Our target is an acyl carrier protein from Hyphomicrobiales, one of a family that ferries growing acyl chains between enzymes.

Here is its sequence: MNDVPTVTLDAVREWMIGYVSSTLEIPREVAAPDATFDTYGLDSAEGVIMAGVIEEEFGIEIDPAVFFEDPTINGVAAVVVRLRREQTGG

And here is our starting design, a helical minibinder of 73 residues: SSLREELEEAVENFVEFRAGGGSPSDLREARRELKRVFRELAEELDDEEDIERVIRYLYYFIRRERRRARRRR

Modelled complex:
């Protein structure tokens, strides 16, 4: 039996900041959670790749259209938390 | 081979290296190659609807390849 740990908005934001920082090789401070992805150079291809990584990391399935509605770390993190609750019970 | 086939190969390599089949340098190179092929495909499709369709295709293909890679391990 696989227990699924609770995922918080802060935890997802911190994970995403780390992912973006390491992937783009930029300081964490540059990956501002309220800035749009293009502000610090995350293009659409990298965004799609990140969405797939998020699915693996958090055990969820994301409709890509939702990913583009609010293309910020804050926006995606809110979606991840919501989908985690809906798809895994927590 | 077609750009679509090139994209699929780039995704397979990226998924394999992310799962631990290569070095961090291998993973960075695989990501760079994936971006290159995606950009070339998007340039051939001057229509925003076609670009969105390619984005969706890439997204679902990455998911499928991760599932296949897990079964093979």

The site takes in the target's Trp15, Tyr19, Ser22 through Glu25, much of the stretch from Asp43 to Glu57, and Glu61, Ile62 and Pro64. Every structure and binding effect we discuss is computed, not measured. The starting design, our current lead, has no reliable modelled position on the target.

We begin with L34I and R56A, and predicted affinity shows no real departure from the current lead. Ile34, on the binder's second helix, rests against the target's Ile49, while Ala56, on the third, finds no lasting partner. We keep neither replacement.

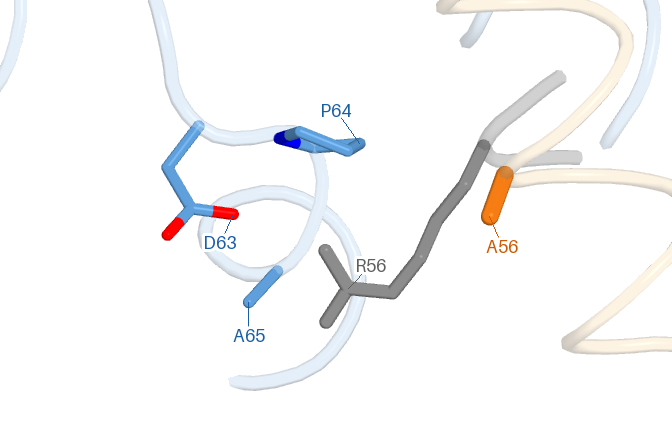
R56A near the target's Asp63, Pro64 and Ala65, with the old side chain gray, the new one orange and target residues blue. Here and below, any dashes link polar atoms that lie close in one sampled model; the discussion ignores those that don't recur across predictions.

R70H, on the third helix, is probably a neutral change for predicted binding. With arginine or histidine, the model cannot place the binder reliably, so we set this mutant aside.

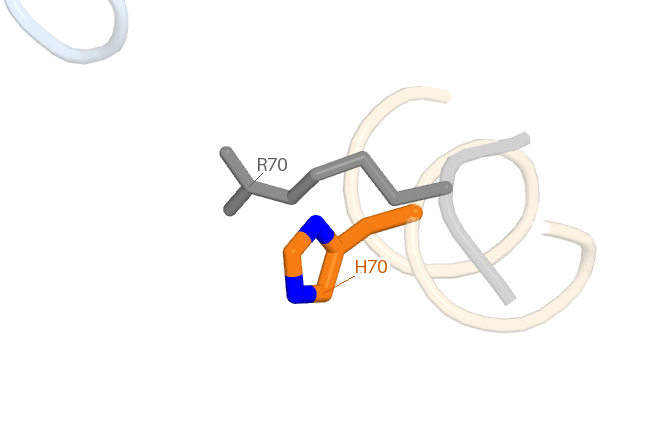
R70H, with no target residue near enough to draw.

Together, A19I, I51Y, Y57Q and Y59Q yield a binder predicted to grip more firmly than the current lead. Now we have an interface to read. Ile19, on the first helix, leans against the target's Glu56. On the third, Tyr51 hydrogen-bonds to the target's Ser44, Gln59 meets its Pro64, and Gln57 makes no consistent contact. We cannot apportion the credit, and all four go forward.

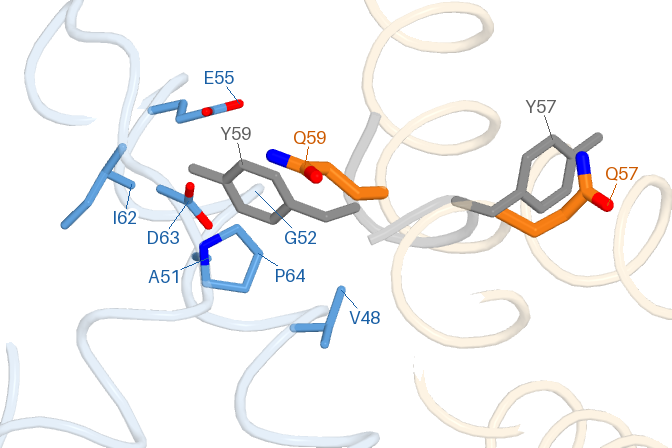
Y59Q and Y57Q, with the target's Val48, Glu55 and Pro64.

After R31H and R70H, modelled binding tentatively improves. On the second helix, Arg31 had a hydrogen bond to the target's Tyr19 and a salt bridge to its Glu46. The more compact histidine keeps contact with Thr23, hydrogen-bonds to Glu46 and adds Ile49. At binder position 70, a glancing contact with the target's Glu56 becomes a hydrogen bond. Nearby, the binder's Arg66 takes up a salt bridge to Glu56 as its Arg18 loses one. Both histidines stay.

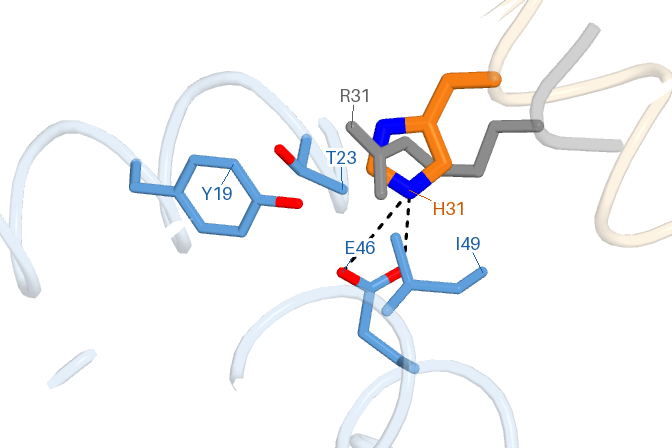
R31H among the target's Tyr19, Thr23, Glu46 and Ile49.

With F14V and R66H, predicted affinity declines from the current lead. Phe14, on the first helix, covered the target's Ile49 and Val53, whereas valine only grazes Ile49. Arg66 formed salt bridges with the target's Glu55 and Glu56, and histidine, shorter and mostly uncharged, makes neither. Either loss could matter, and we drop the pair.

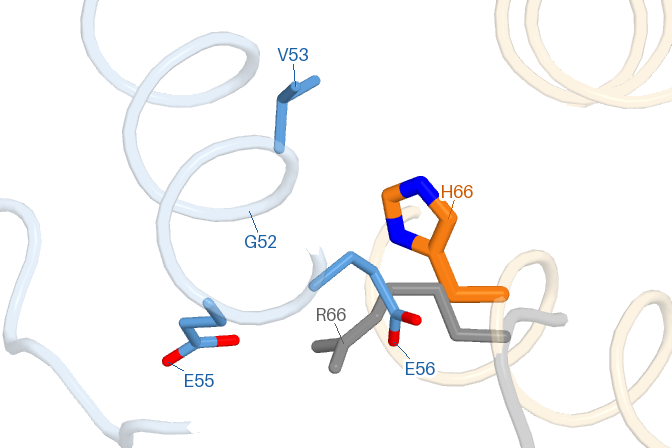
R66H beside the target's Glu55 and Glu56.

E12K with E43A probably makes a better binder, by the prediction. Neither position, on the first and second helices, holds a target contact before or after, and the salt bridge to the target's Glu25 simply passes from the binder's Arg32 to Arg28. The contacts don't explain the gain, though a more positive binder may suit this acidic target. This mutant becomes the current lead.

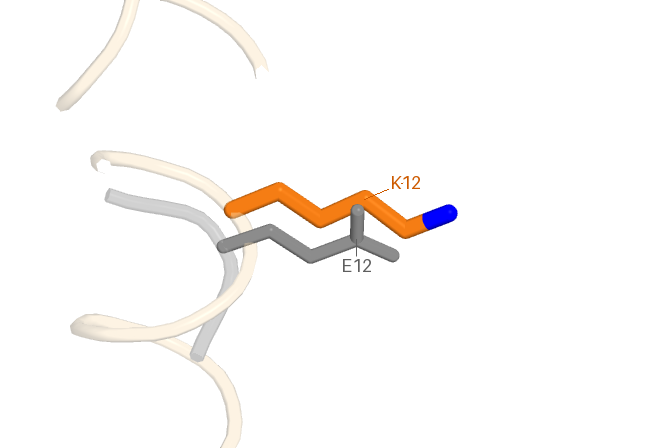
E12K, with no target residue within drawing range.

F14L and L34F yield a binder predicted to hold on far less firmly. Both original side chains lay against the target's Ile49, with Phe14 also reaching Val53, and now the binder cannot be placed with confidence. The replacements are still hydrophobic, so shape may be the issue. We discard them.

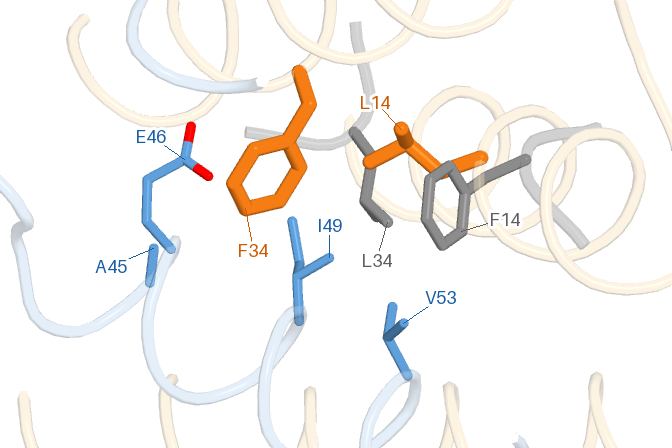
L34F and F14L, with the target's Ala45, Glu46, Ile49 and Val53.

After F38V and Q59L, modelled binding is tentatively reduced. Val38, on the second helix, still touches the target's Ala45, and Leu59 still touches its Pro64, but the binder's Lys35 loses its salt bridge to Glu46. That loss, or valine's smaller surface, may be responsible. The current lead stands.

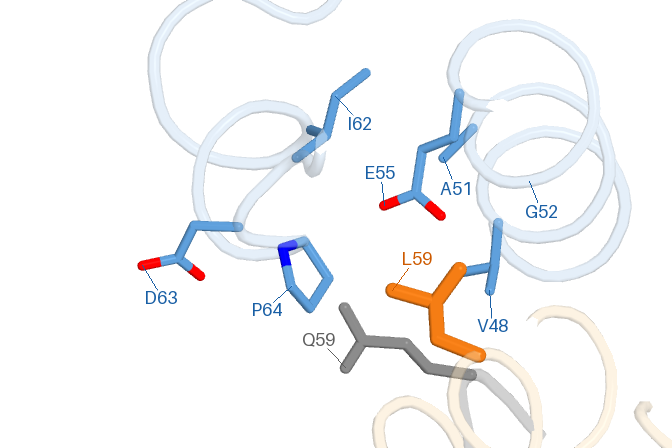
Q59L near the target's Val48, Glu55 and Pro64.

For L27I, predicted affinity improves on the current lead. Leucine, on the second helix, had no regular partner, and isoleucine only brushes the target's Thr23. But the binder's Arg28 now settles against the target's Ser22 and Thr23, and His31 against Leu24, although Arg39 loses its salt bridge to Asp43. The branched side chain perhaps works by reseating its neighbors. We keep it.

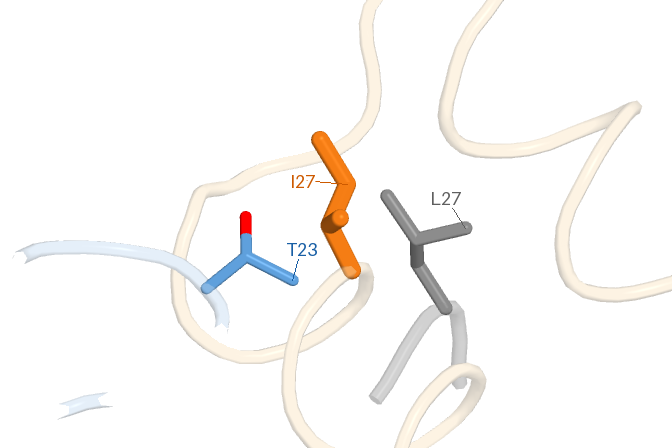
L27I beside the target's Thr23.

E16D with I55L is probably a better binder in the model. Position 16, on the first helix, stays out of contact. On the third, Ile55 lay against the target's Ser44 and Val48, and leucine adds Ala45. That fuller fit is a plausible explanation, though it isn't tested alone. Both replacements go forward.

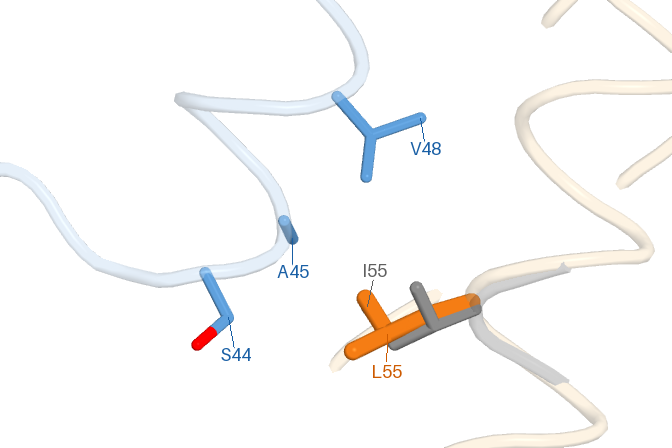
I55L against the target's Ser44, Ala45 and Val48.

R18L, R28D, I62W and R66H yield a binder whose predicted grip is much weaker. Leu18 turns glancing contacts with the target's Val53 and Glu56 into closer ones. But Asp28 loses all that arginine did at the target's Ser22, Thr23 and Glu25, and His66 swaps salt bridges for a hydrogen bond to Glu56. Bulky Trp62 meets the target's Gly52 and Val53, where isoleucine met Val48 and Ile49. The binder's Lys35 also loses its salt bridges. Lost charge pairing probably contributes, and we keep none of these.

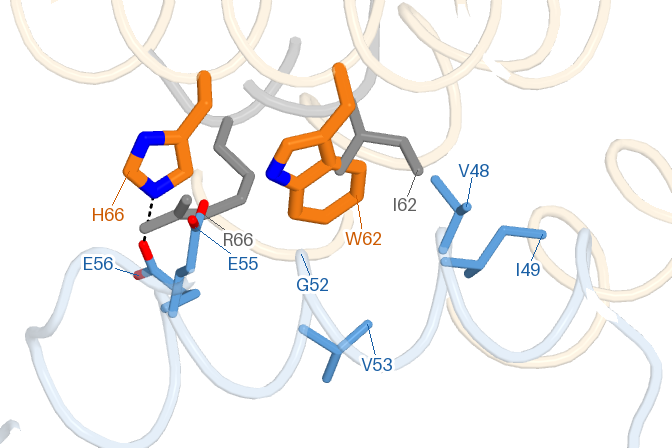
I62W and R66H, with the target's Val48, Ile49, Gly52, Val53, Glu55 and Glu56.

After L55E and Q59W, computed binding is tentatively reduced. The new glutamate hydrogen-bonds to the target's Ser44 and the backbone of Ala45, but gives up leucine's contact with Val48. Tryptophan spreads beyond glutamine's Val48 and Pro64 to the target's Ala51, Gly52 and Glu55, while the binder's Leu58 leaves Ala45. Putting a charge on this nonpolar patch may cost more than the new contacts repay. We drop both.

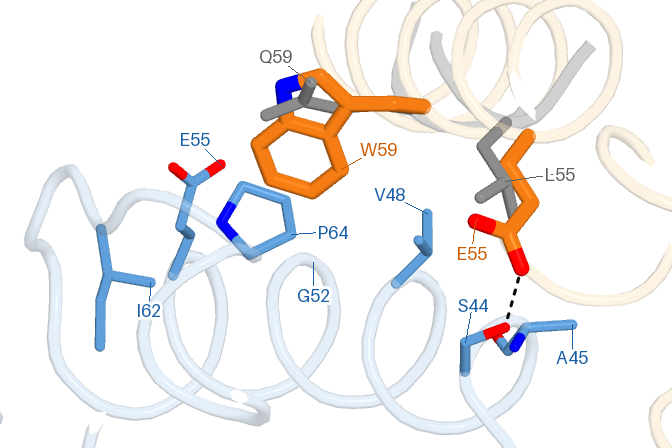
Q59W and L55E, with the target's Ser44, Ala45, Val48 and Pro64.

With P24E, predicted affinity stays about level with the current lead. Proline, on the second helix, skimmed the target's Ser22, and glutamate hydrogen-bonds to it, perhaps no more favorably than to water. Proline stays.

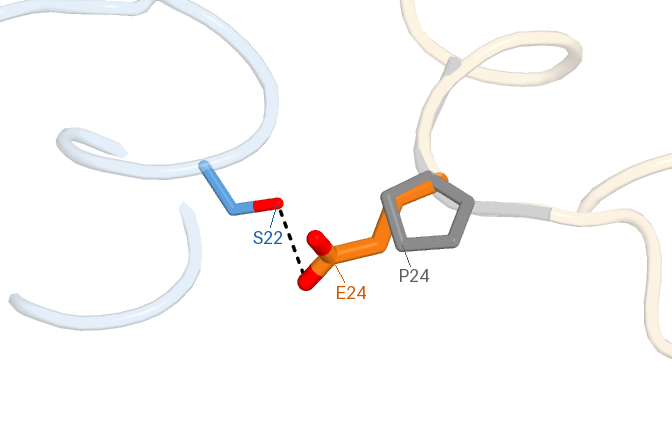
P24E beside the target's Ser22.

L58Q with R66K is probably a far worse binder, as modelled. Leu58 covered the target's Ala45 and Val48, Arg66 paired with its Glu55 and Glu56, and the mutant has no dependable placement. Glutamine is polar, and lysine keeps the charge but lacks arginine's broad hydrogen-bonding tip. Either could be responsible, and neither is kept.

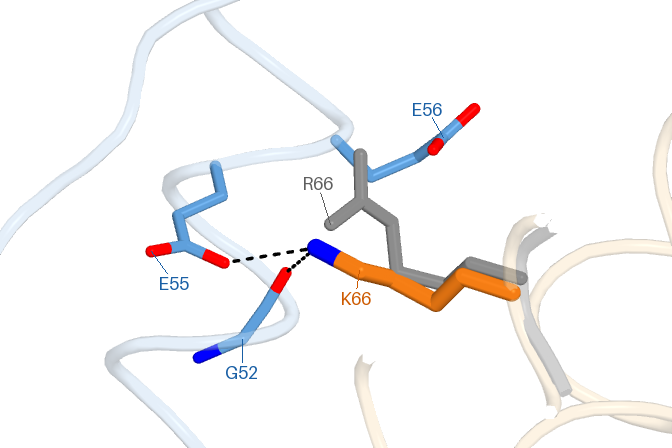
R66K near the target's Gly52, Glu55 and Glu56.

R18S, I19Y, L55D and L58A yield a binder expected to grip far less firmly. Arg18 made only light contacts, Ile19 met the target's Glu56, and the two leucines shared its Ala45 and Val48. Now no reliable complex emerges, plausibly because aspartate and alanine strip that nonpolar cover. The current lead remains.

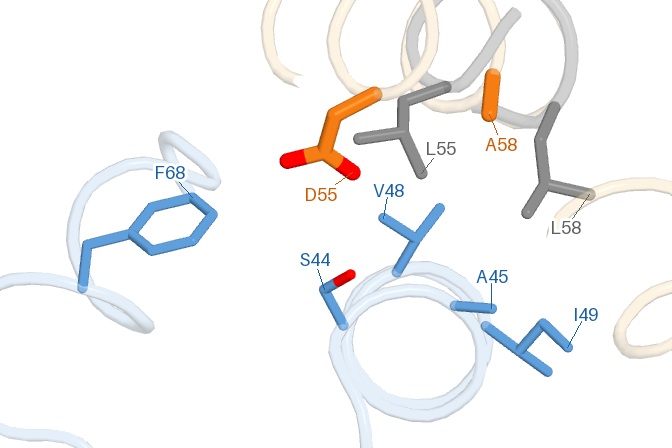
L55D and L58A, with the target's Ser44, Ala45, Val48 and Ile49.

After L34F and K35N, predicted binding is sharply reduced. Both original residues touched the target's Ile49, Lys35 also bridged Asp43 and Glu46, and again the model cannot settle the binder. Asparagine cannot form those salt bridges, and both mutants carrying Phe34 fare badly, though we never see it alone. We discard the pair.

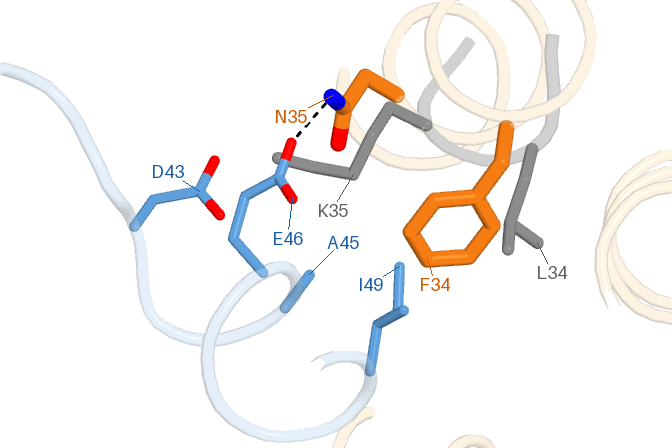
K35N and L34F, with the target's Asp43, Ala45, Glu46 and Ile49.

Our best design, then, is the one completed by E16D and I55L. It also carries E12K, A19I, L27I, R31H, E43A, I51Y, Y57Q, Y59Q and R70H, and is predicted to bind far better than the start, with a confidently modelled interface.

Its sequence is: SSLREELEEAVKNFVDFRIGGGSPSDIREAHRELKRVFRELAAELDDEEDYERVLRQLQYFIRRERRRAHRRR

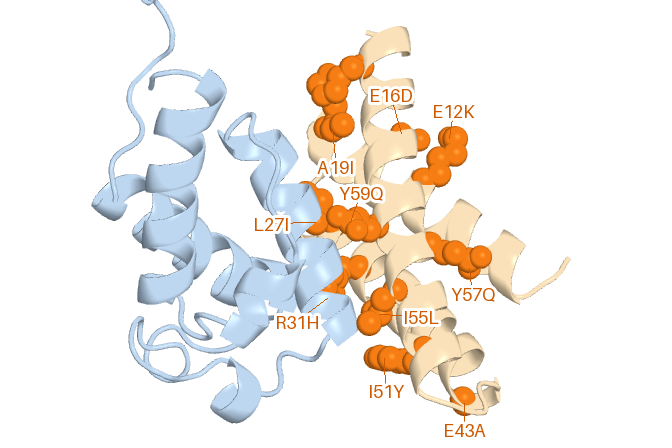
The final complex, target pale blue and binder pale orange, with side chains that differ from the start as orange spheres.

So what does this target want? The predictions favor well-fitted hydrophobic side chains over its Ala45, Val48, Ile49 and Val53, supplied by the binder's Phe14, Leu34, Phe38, Leu55, Leu58 and Ile62. Around that core, they favor long, positive side chains: Arg28 and Arg32 for the target's Glu25, Lys35 for its Asp43 and Glu46, Arg63 for its Glu55, and Arg66 for both Glu55 and Glu56. The binder's His31 and His70 add hydrogen bonds to the target's Glu46 and Glu56, while Ile19 rests on Glu56 and Gln59 on Val48 and Pro64.

Most replacements come in groups, so individual blame is uncertain. Still, the predictions argue against shrinking or enlarging the core side chains, putting acidic or polar groups at binder positions 55 and 58, and giving up Arg28, Lys35 or Arg66.